The target was the transmembrane protein 120B-like from Acetobacter orientalis, or possibly one domain of it. Its binding site was almost entirely helical, mixing aromatic and methionine side chains with polar and charged ones.

Target sequence: MSALPPDLRCPIQLRVQRARRIGVLRAMADAHFINADRATEYAKGCTATSNPDGAASWQRMSGHYRQEAETFRQEADKLERLQ

Starting antibody Fv: VH: EVQLVQSGAEVKKPGASVKVSCKASGYNFLVSRIHWVRQAPGQGLEWIGYIVPAVGTTTYRRKFQGRVTMTADTSTSTVYMELSSLRSEDTAVYYCARSSVYGISQQFDYWGQGTLVTVSS VL: DVQVTQSPSSLSASVGDRVTITCRSSQSFPDSFGDSGLSWYLHKPGKAPQLLIYEASNRASGVPDRFSGSGSGTDFTLTISSLQPEDFATYYCQQDFGYPWTFGQGTKVEIK

Modelled complex:
């Protein structure tokens, strides 16, 4: 059983919950940066095969993934400052 | 069991707005994208956009930019899609659908039951 | 935008028939990471669409073995090896080669 009184366990549980959320947000950001890099490579492939519409589409997606990645990172950084 | 449950059918006049809800359960709502896809009578499926509930960011198909707004309420695990300046061609069944935030592929593994929106005078 | 076109638009078949539906993309992408692909959905009247196949050939969870997907580049195929009564539905392909994501026009599979 827990060695801590219930009122002391509440602060510990909040820290654990915050740490888990920070980890999830950073994993989501990392995945999005990888996907943005992949989208950039697909855009280069479209350019190499004379497909300008495809190239433009993948470049827009690369930009979207980077923007989402930065948003996840910023939220994680914000939560980390509260630790 | 993952579920997406949508609000009921709506009848609207041209020029009005409609707001459809999609309540998620059975998974971590914050680790997903929620898409909206519609089907007009006799037509195929048309992607509208998505929202990422974890941070509230949205991406809309250009056709709908300026008329659609998506929001998320994390306390109720609910996404809303509002479509304004309705026209008769907006008559359709509107679906919410989930995809993973981790993959580059956007396959929709779970769908809501659909919401019929009828726009008529 | 990348367009996908299904063939046929409709077909009539009997229980037990082998059914083949094709989806052709207006564009092809280099497949350097193996990520780009095509998804297939089943849609019955009054029900939500159901994911059948993702990334061209992977069956979604709970999808029977009679459903299979194949193809690469611009040409993709959904095959139902032995049609069952519950398989009469409309089938859609969906591409993720380029933003925005688009669906084929649908293939209605009807009872003969």
């Amino acid at each position: 059983m827990s060695a801590l009184p219930p009122d002391l366990r509440c602060p510990i549980q909040l820290r654990v919950q915050r740490a888990r959320r920070i980890g999830v947000l950073r994993a989501m950001a990392d995945a999005h940066f990888i996907n943005a890099d992949r989208a950039t490579e697909y855009a280069k492939g479209c350019t190499a095969t004379s497909n300008p519409d495809g190239a433009a589409s993948w470049q827009r997606m690369s930009g979207h993934y980077r923007q989402e990645a930065e948003t996840f990172r910023q939220e994680a950084d914000k939560l980390e400052r509260l630790q | 069991e993952v579920q997406l449950v949508q609000s009921g059918a709506e009848v609207k006049k041209p020029g009005a707005s409609v707001k459809v809800s999609c309540k998620a359960s059975g998974y971590n709502f914050l680790v997903s994208r929620i898409h909206w896809v519609r089907q007009a009578p006799g037509q195929g499926l048309e992607w509208i956009g998505y929202i990422v509930p974890a941070v509230g960011t949205t991406t809309y198909r250009r056709k709908f930019q300026g008329r659609v707004t998506m929001t998320a309420d994390t306390s109720t695990s609910t996404v809303y899609m509002e479509l304004s300046s309705l026209r008769s061609e907006d008559t359709a069944v509107y679906y919410c659908a989930r995809s993973s935030v981790y993959g580059i592929s956007q396959q929709f593994d779970y769908w809501g039951q659909g919401t019929l929106v009828t726009v008529s005078s | 935008d990348v367009q996908v076109t299904q063939s046929p638009s409709s077909l009539s078949a009997s229980v037990g028939d082998r059914v083949t539906i094709t989806c052709r993309s207006s564009q092809s992408f280099p497949d350097s990471f193996g990520d780009s692909g095509l998804s297939w959905y089943l849609h019955k009247p009054g029900k939500a669409p159901q994911l059948l196949i993702y990334e061209a050939s992977n069956r979604a969870s709970g999808v029977p073995d009679r459903f299979s997907g194949s193809g690469s580049g611009t040409d993709f195929t959904l095959t139902i090896s032995s049609l069952q009564p519950e398989d009469f539905a409309t089938y859609y392909c969906q591409q993720d080669f380029g933003y925005p994501w688009t669906f084929g026009q649908g293939t209605k599979v009807e009872i003969k």

All structures and binding outcomes here were computed, not measured. Numbering is sequential along each chain. Antibody residues are marked heavy-chain or light-chain, and unmarked residues are the target's. Each candidate was made from, and compared with, the best design so far, called the working design.

## Candidate 1

Y to F at light-chain position 99 was a predicted upgrade to binding and was kept. This CDR-L3 residue retained its backbone hydrogen bond to S57 and its packing against M61 but left R60, while heavy-chain Y102 reached A27. The hydroxyl seemed dispensable, though the contacts did not clearly explain the gain.

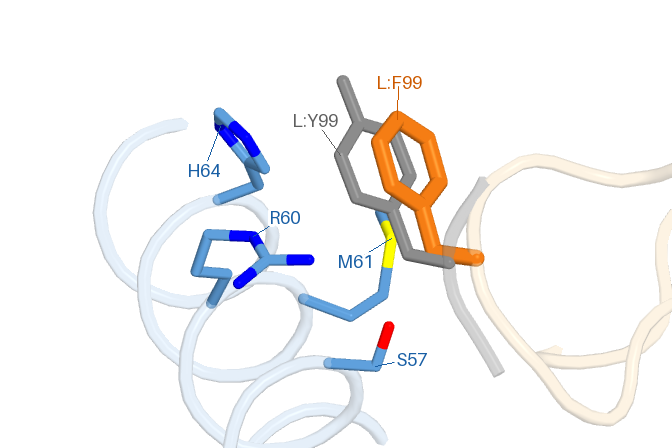
Y to F at light-chain position 99, with the old side chain gray, the new one orange, and target S57, R60, M61 and H64 blue. Each close-up shows one of several predicted models, with close polar atoms joined by dashes; some don't hold up in repeat predictions, and the text doesn't count them.

## Candidate 2

Y to H at heavy-chain position 50 and V to W at heavy-chain position 55 rendered the modelled antibody far less sticky. In CDR-H2, the tyrosine had hydrogen-bonded to E68 and the valine had rested against T71, F72 and E75. The candidate could not be placed reliably, so crowding by tryptophan or loss of the hydrogen bond remained guesses.

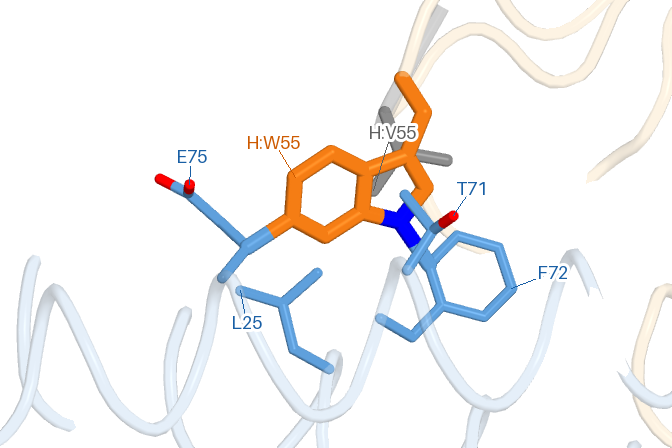
V to W at heavy-chain position 55, with target L25, T71, F72 and E75.

## Candidate 3

Q to F at heavy-chain position 106 was predicted to be a setback. The CDR-H3 glutamine had only grazed Y65, whereas phenylalanine packed against it, and heavy-chain G103 gained a backbone hydrogen bond to N35. These added contacts did not account for the decline.

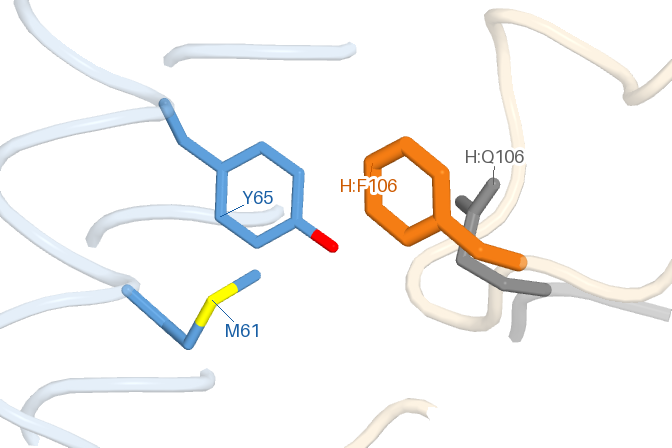
Q to F at heavy-chain position 106, with target M61 and Y65.

## Candidate 4

Next to the working design, the candidate with L to I at heavy-chain position 30 and I to F at heavy-chain position 104 was computed to bind about equally well and was set aside. The CDR-H1 isoleucine leaned on R21, which leucine had only brushed. In CDR-H3, phenylalanine preserved packing with N35, R38, Y42, W58 and Y65 and added A39, but the backbone hydrogen bond to Y65 disappeared. Gains and losses may have cancelled.

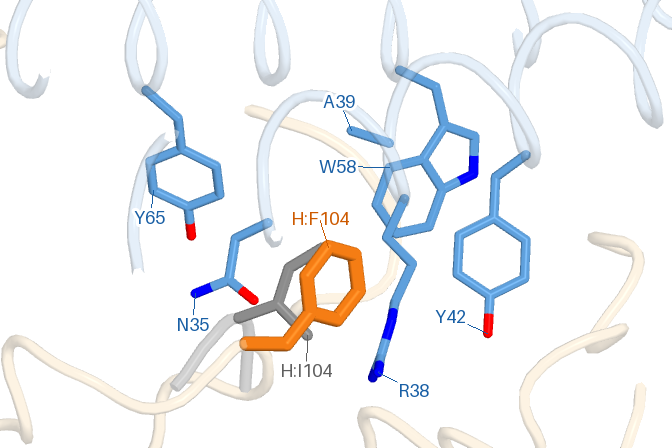
I to F at heavy-chain position 104, with target N35, R38, A39, Y42, W58 and Y65.

## Candidate 5

With V to L at heavy-chain position 101 and F to Q at light-chain position 33, predicted binding was reduced. The longer CDR-H3 leucine reached F72 as well as M28 and H32. However, the CDR-L1 glutamine held none of the ring's contacts with R38, E41 and Y42, and heavy-chain Y102 lost A27. The lost packing plausibly outweighed the gain.

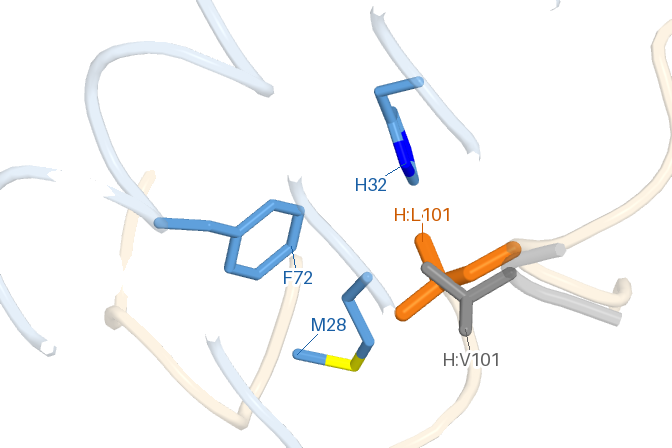
V to L at heavy-chain position 101, with target M28, H32 and F72.

## Candidate 6

In the candidate with I to F at heavy-chain position 104 and G to E at light-chain position 98, the modelled bond with the target was stronger, and both mutations were kept. This time phenylalanine added A39 without sacrificing the hydrogen bond to Y65. Where the CDR-L3 glycine had skimmed W58, glutamate hydrogen-bonded to S57 and formed a salt bridge with R60. Light-chain Q27 and light-chain F29 also engaged S57, and heavy-chain A54 met M28. The charge pairing offered a plausible explanation, although neither mutation was tested alone.

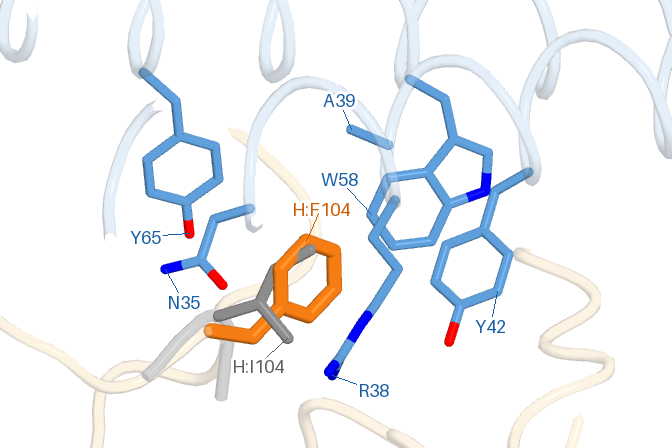
I to F at heavy-chain position 104, with target N35, R38, A39, Y42, W58 and Y65.

## Candidate 7

L to I at heavy-chain position 30 and P to G at light-chain position 30 amounted to a computed upgrade, and both joined the working design. Isoleucine settled against V24, replacing leucine's faint contacts with R21 and M28. Glycine loosened proline's contact with C46, while light-chain F29 gained a backbone hydrogen bond to W58 and light-chain D35 stopped packing against Y42. Glycine's flexibility may have let CDR-L1 resettle, but the credit belonged to the pair.

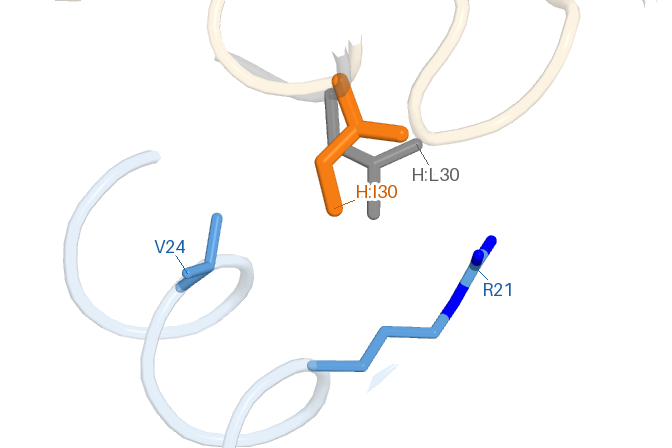
L to I at heavy-chain position 30, with target R21 and V24.

## Candidate 8

F to Y at light-chain position 33 left the modelled antibody about as sticky as before and was not kept. The phenylalanine by now only grazed Y42, whereas tyrosine lay against Y42 and W58. Light-chain W101 lost M61, perhaps offsetting that gain.

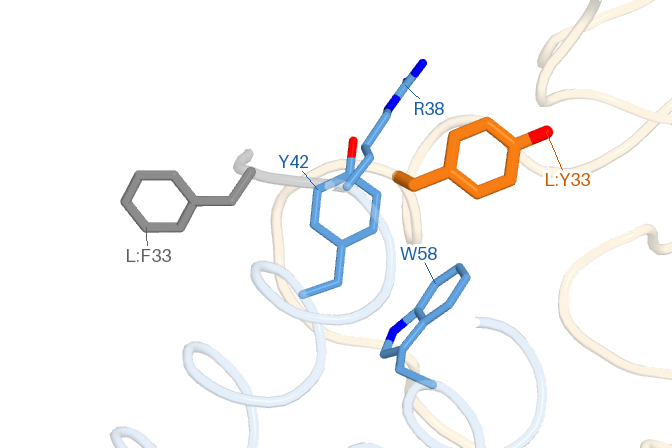
F to Y at light-chain position 33, with target R38, Y42 and W58 and the old antibody overlaid on the new pose.

## Candidate 9

Y to F at heavy-chain position 102 with S to I at light-chain position 36 was a predicted wash, and neither was retained. The CDR-H3 ring still covered A27, M28 and A31, but the residue's backbone hydrogen bond to N35 was lost. In possible compensation, the CDR-L1 isoleucine reached W58 where serine had made no lasting contact, and heavy-chain V101 gained a backbone hydrogen bond to H32.

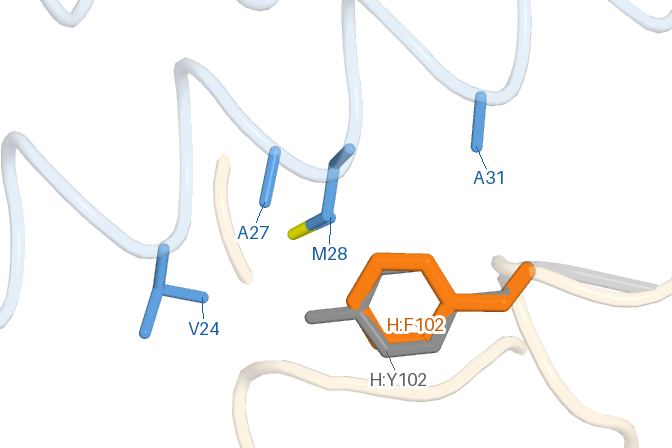
Y to F at heavy-chain position 102, with target V24, A27, M28 and A31.

## Candidate 10

Next to the working design, the candidate with F to E at heavy-chain position 104 was predicted to bind far worse. The ring had nestled among N35, R38, A39, Y42, W58 and Y65. No dependable pose emerged for glutamate, but burying a charge in this aromatic-rich pocket was presumably costly, since the hydrophobic isoleucine and phenylalanine had both fitted.

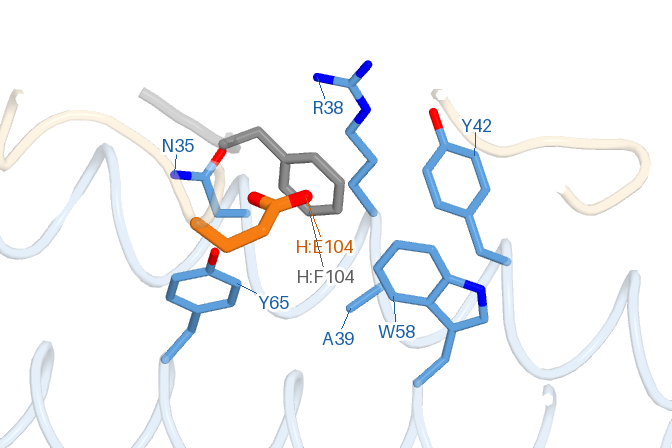
F to E at heavy-chain position 104, overlaid on the earlier pose, with target N35, R38, A39, Y42, W58 and Y65.

## Candidate 11

With I to K at heavy-chain position 30 and E to F at light-chain position 98, expected binding was sharply reduced. Lysine gave up V24 and scarcely reached M28. Phenylalanine lay against G54, S57 and W58 but could not reproduce glutamate's hydrogen bond to S57 or salt bridge with R60. CDR-H2 gained some packing while losing hydrogen bonds to H64 and R21. Either mutation could have driven the decline.

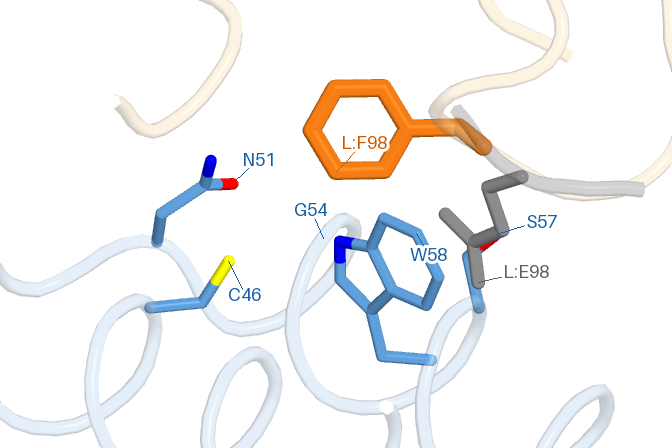
E to F at light-chain position 98, with target G54, S57 and W58 and the old antibody overlaid on the new pose.

## Candidate 12

In the candidate with R to Y at heavy-chain position 33 and V to F at heavy-chain position 52, the computed bond with the target was far weaker. The CDR-H1 tyrosine hydrogen-bonded to H32 and E68 but lacked arginine's salt bridge to E68. The CDR-H2 phenylalanine kept F72 and added M28, yet heavy-chain A54 lost M28, heavy-chain V55 lost T71, and heavy-chain Y102 lost its hydrogen bond to N35. The missing charge, the added bulk or both may have been responsible.

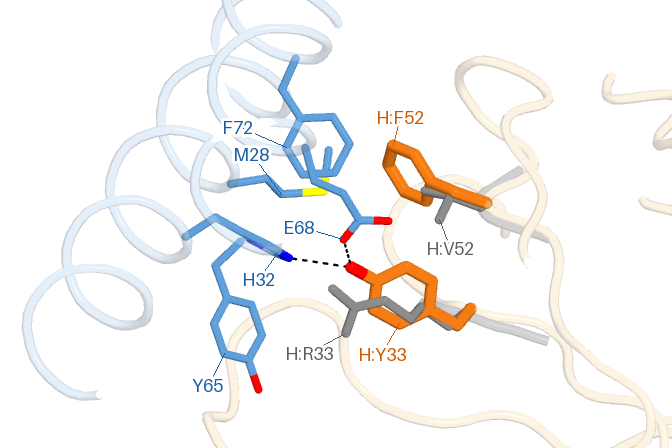
R to Y at heavy-chain position 33 and V to F at heavy-chain position 52, with target M28, H32, E68 and F72.

## Candidate 13

G to S at heavy-chain position 103 and D to N at light-chain position 35 were together roughly neutral for predicted binding and were dropped. Serine preserved the CDR-H3 backbone hydrogen bond to N35, while the CDR-L1 asparagine lost aspartate's salt bridge with R38 and hydrogen bond to Y42. Light-chain E98 also left M61. Those contacts were perhaps minor, or balanced by a new backbone hydrogen bond from heavy-chain V101 to H32.

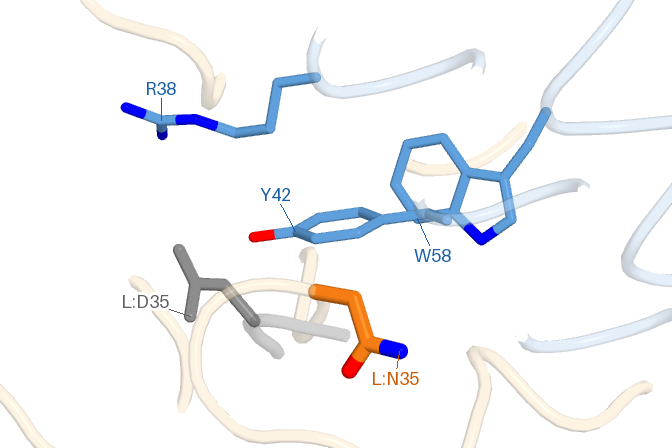
D to N at light-chain position 35, with target R38, Y42 and W58.

## Candidate 14

Y to F at heavy-chain position 102, now alone, made the modelled antibody about equally sticky and was not adopted. Packing against A27, M28 and A31 and the backbone hydrogen bond to N35 all survived, suggesting that the hydroxyl contributed little.

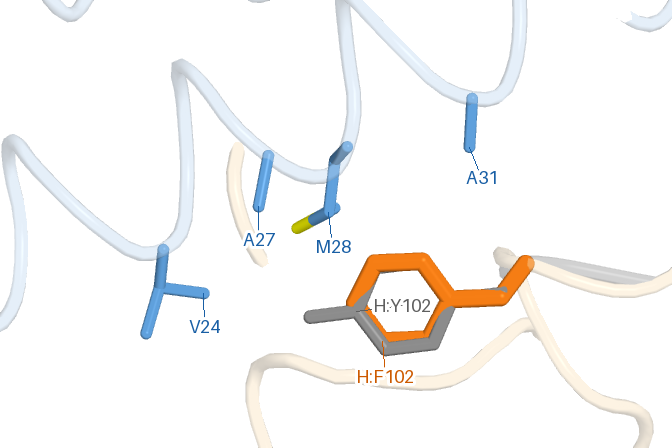
Y to F at heavy-chain position 102, with target V24, A27, M28 and A31.

## Candidate 15

V to T at heavy-chain position 31 was computed to be a wash and was not kept. The CDR-H1 valine had brushed V24, and the similarly sized threonine rested on M28. Heavy-chain V101 gained a backbone hydrogen bond to H32, possibly offset by packing lost at heavy-chain A54, heavy-chain Y102 and light-chain E98.

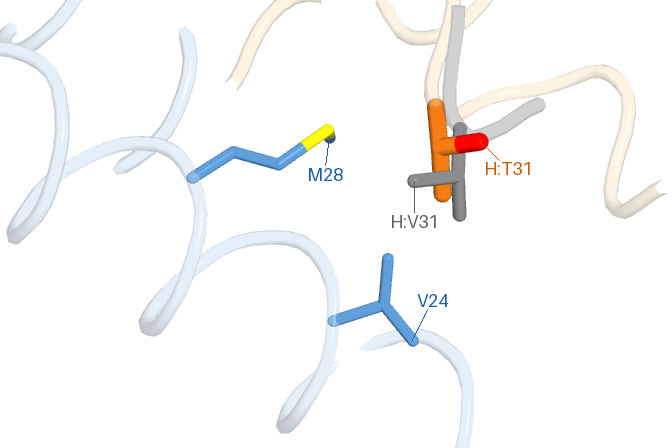
V to T at heavy-chain position 31, with target V24 and M28.

## The final design

Candidate 7 was the best overall, with a confidently modelled interface and far better predicted binding than the start. Its heavy chain carried L to I at position 30 and I to F at position 104. Its light chain carried P to G at position 30, G to E at position 98 and Y to F at position 99.

Final sequence: VH: EVQLVQSGAEVKKPGASVKVSCKASGYNFIVSRIHWVRQAPGQGLEWIGYIVPAVGTTTYRRKFQGRVTMTADTSTSTVYMELSSLRSEDTAVYYCARSSVYGFSQQFDYWGQGTLVTVSS VL: DVQVTQSPSSLSASVGDRVTITCRSSQSFGDSFGDSGLSWYLHKPGKAPQLLIYEASNRASGVPDRFSGSGSGTDFTLTISSLQPEDFATYYCQQDFEFPWTFGQGTKVEIK

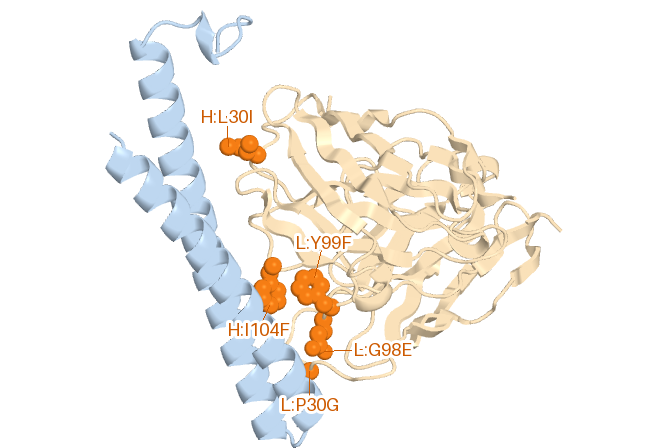
The final complex, with the target pale blue, the antibody pale orange and the mutated side chains as orange spheres.

## What the target wanted

The predictions favored a hydrophobic side chain at heavy-chain position 104 among Y42, W58 and Y65, and accepted either tyrosine or phenylalanine at heavy-chain position 102 over M28. They preferred phenylalanine to tyrosine at light-chain position 99, beside M61. On the evidence of paired mutations only, they also favored two salt bridges, heavy-chain R33 to E68 and light-chain E98 to R60, along with heavy-chain I30 against V24 and a flexible glycine at light-chain position 30.

The clearest things to avoid were glutamate at heavy-chain position 104 and, less severely, phenylalanine at heavy-chain position 106. Pairs that removed either of those salt bridges, or put large aromatics in place of the valines at heavy-chain positions 52 or 55, were predicted to bind far worse. Extra packing alone did not reliably improve predicted binding.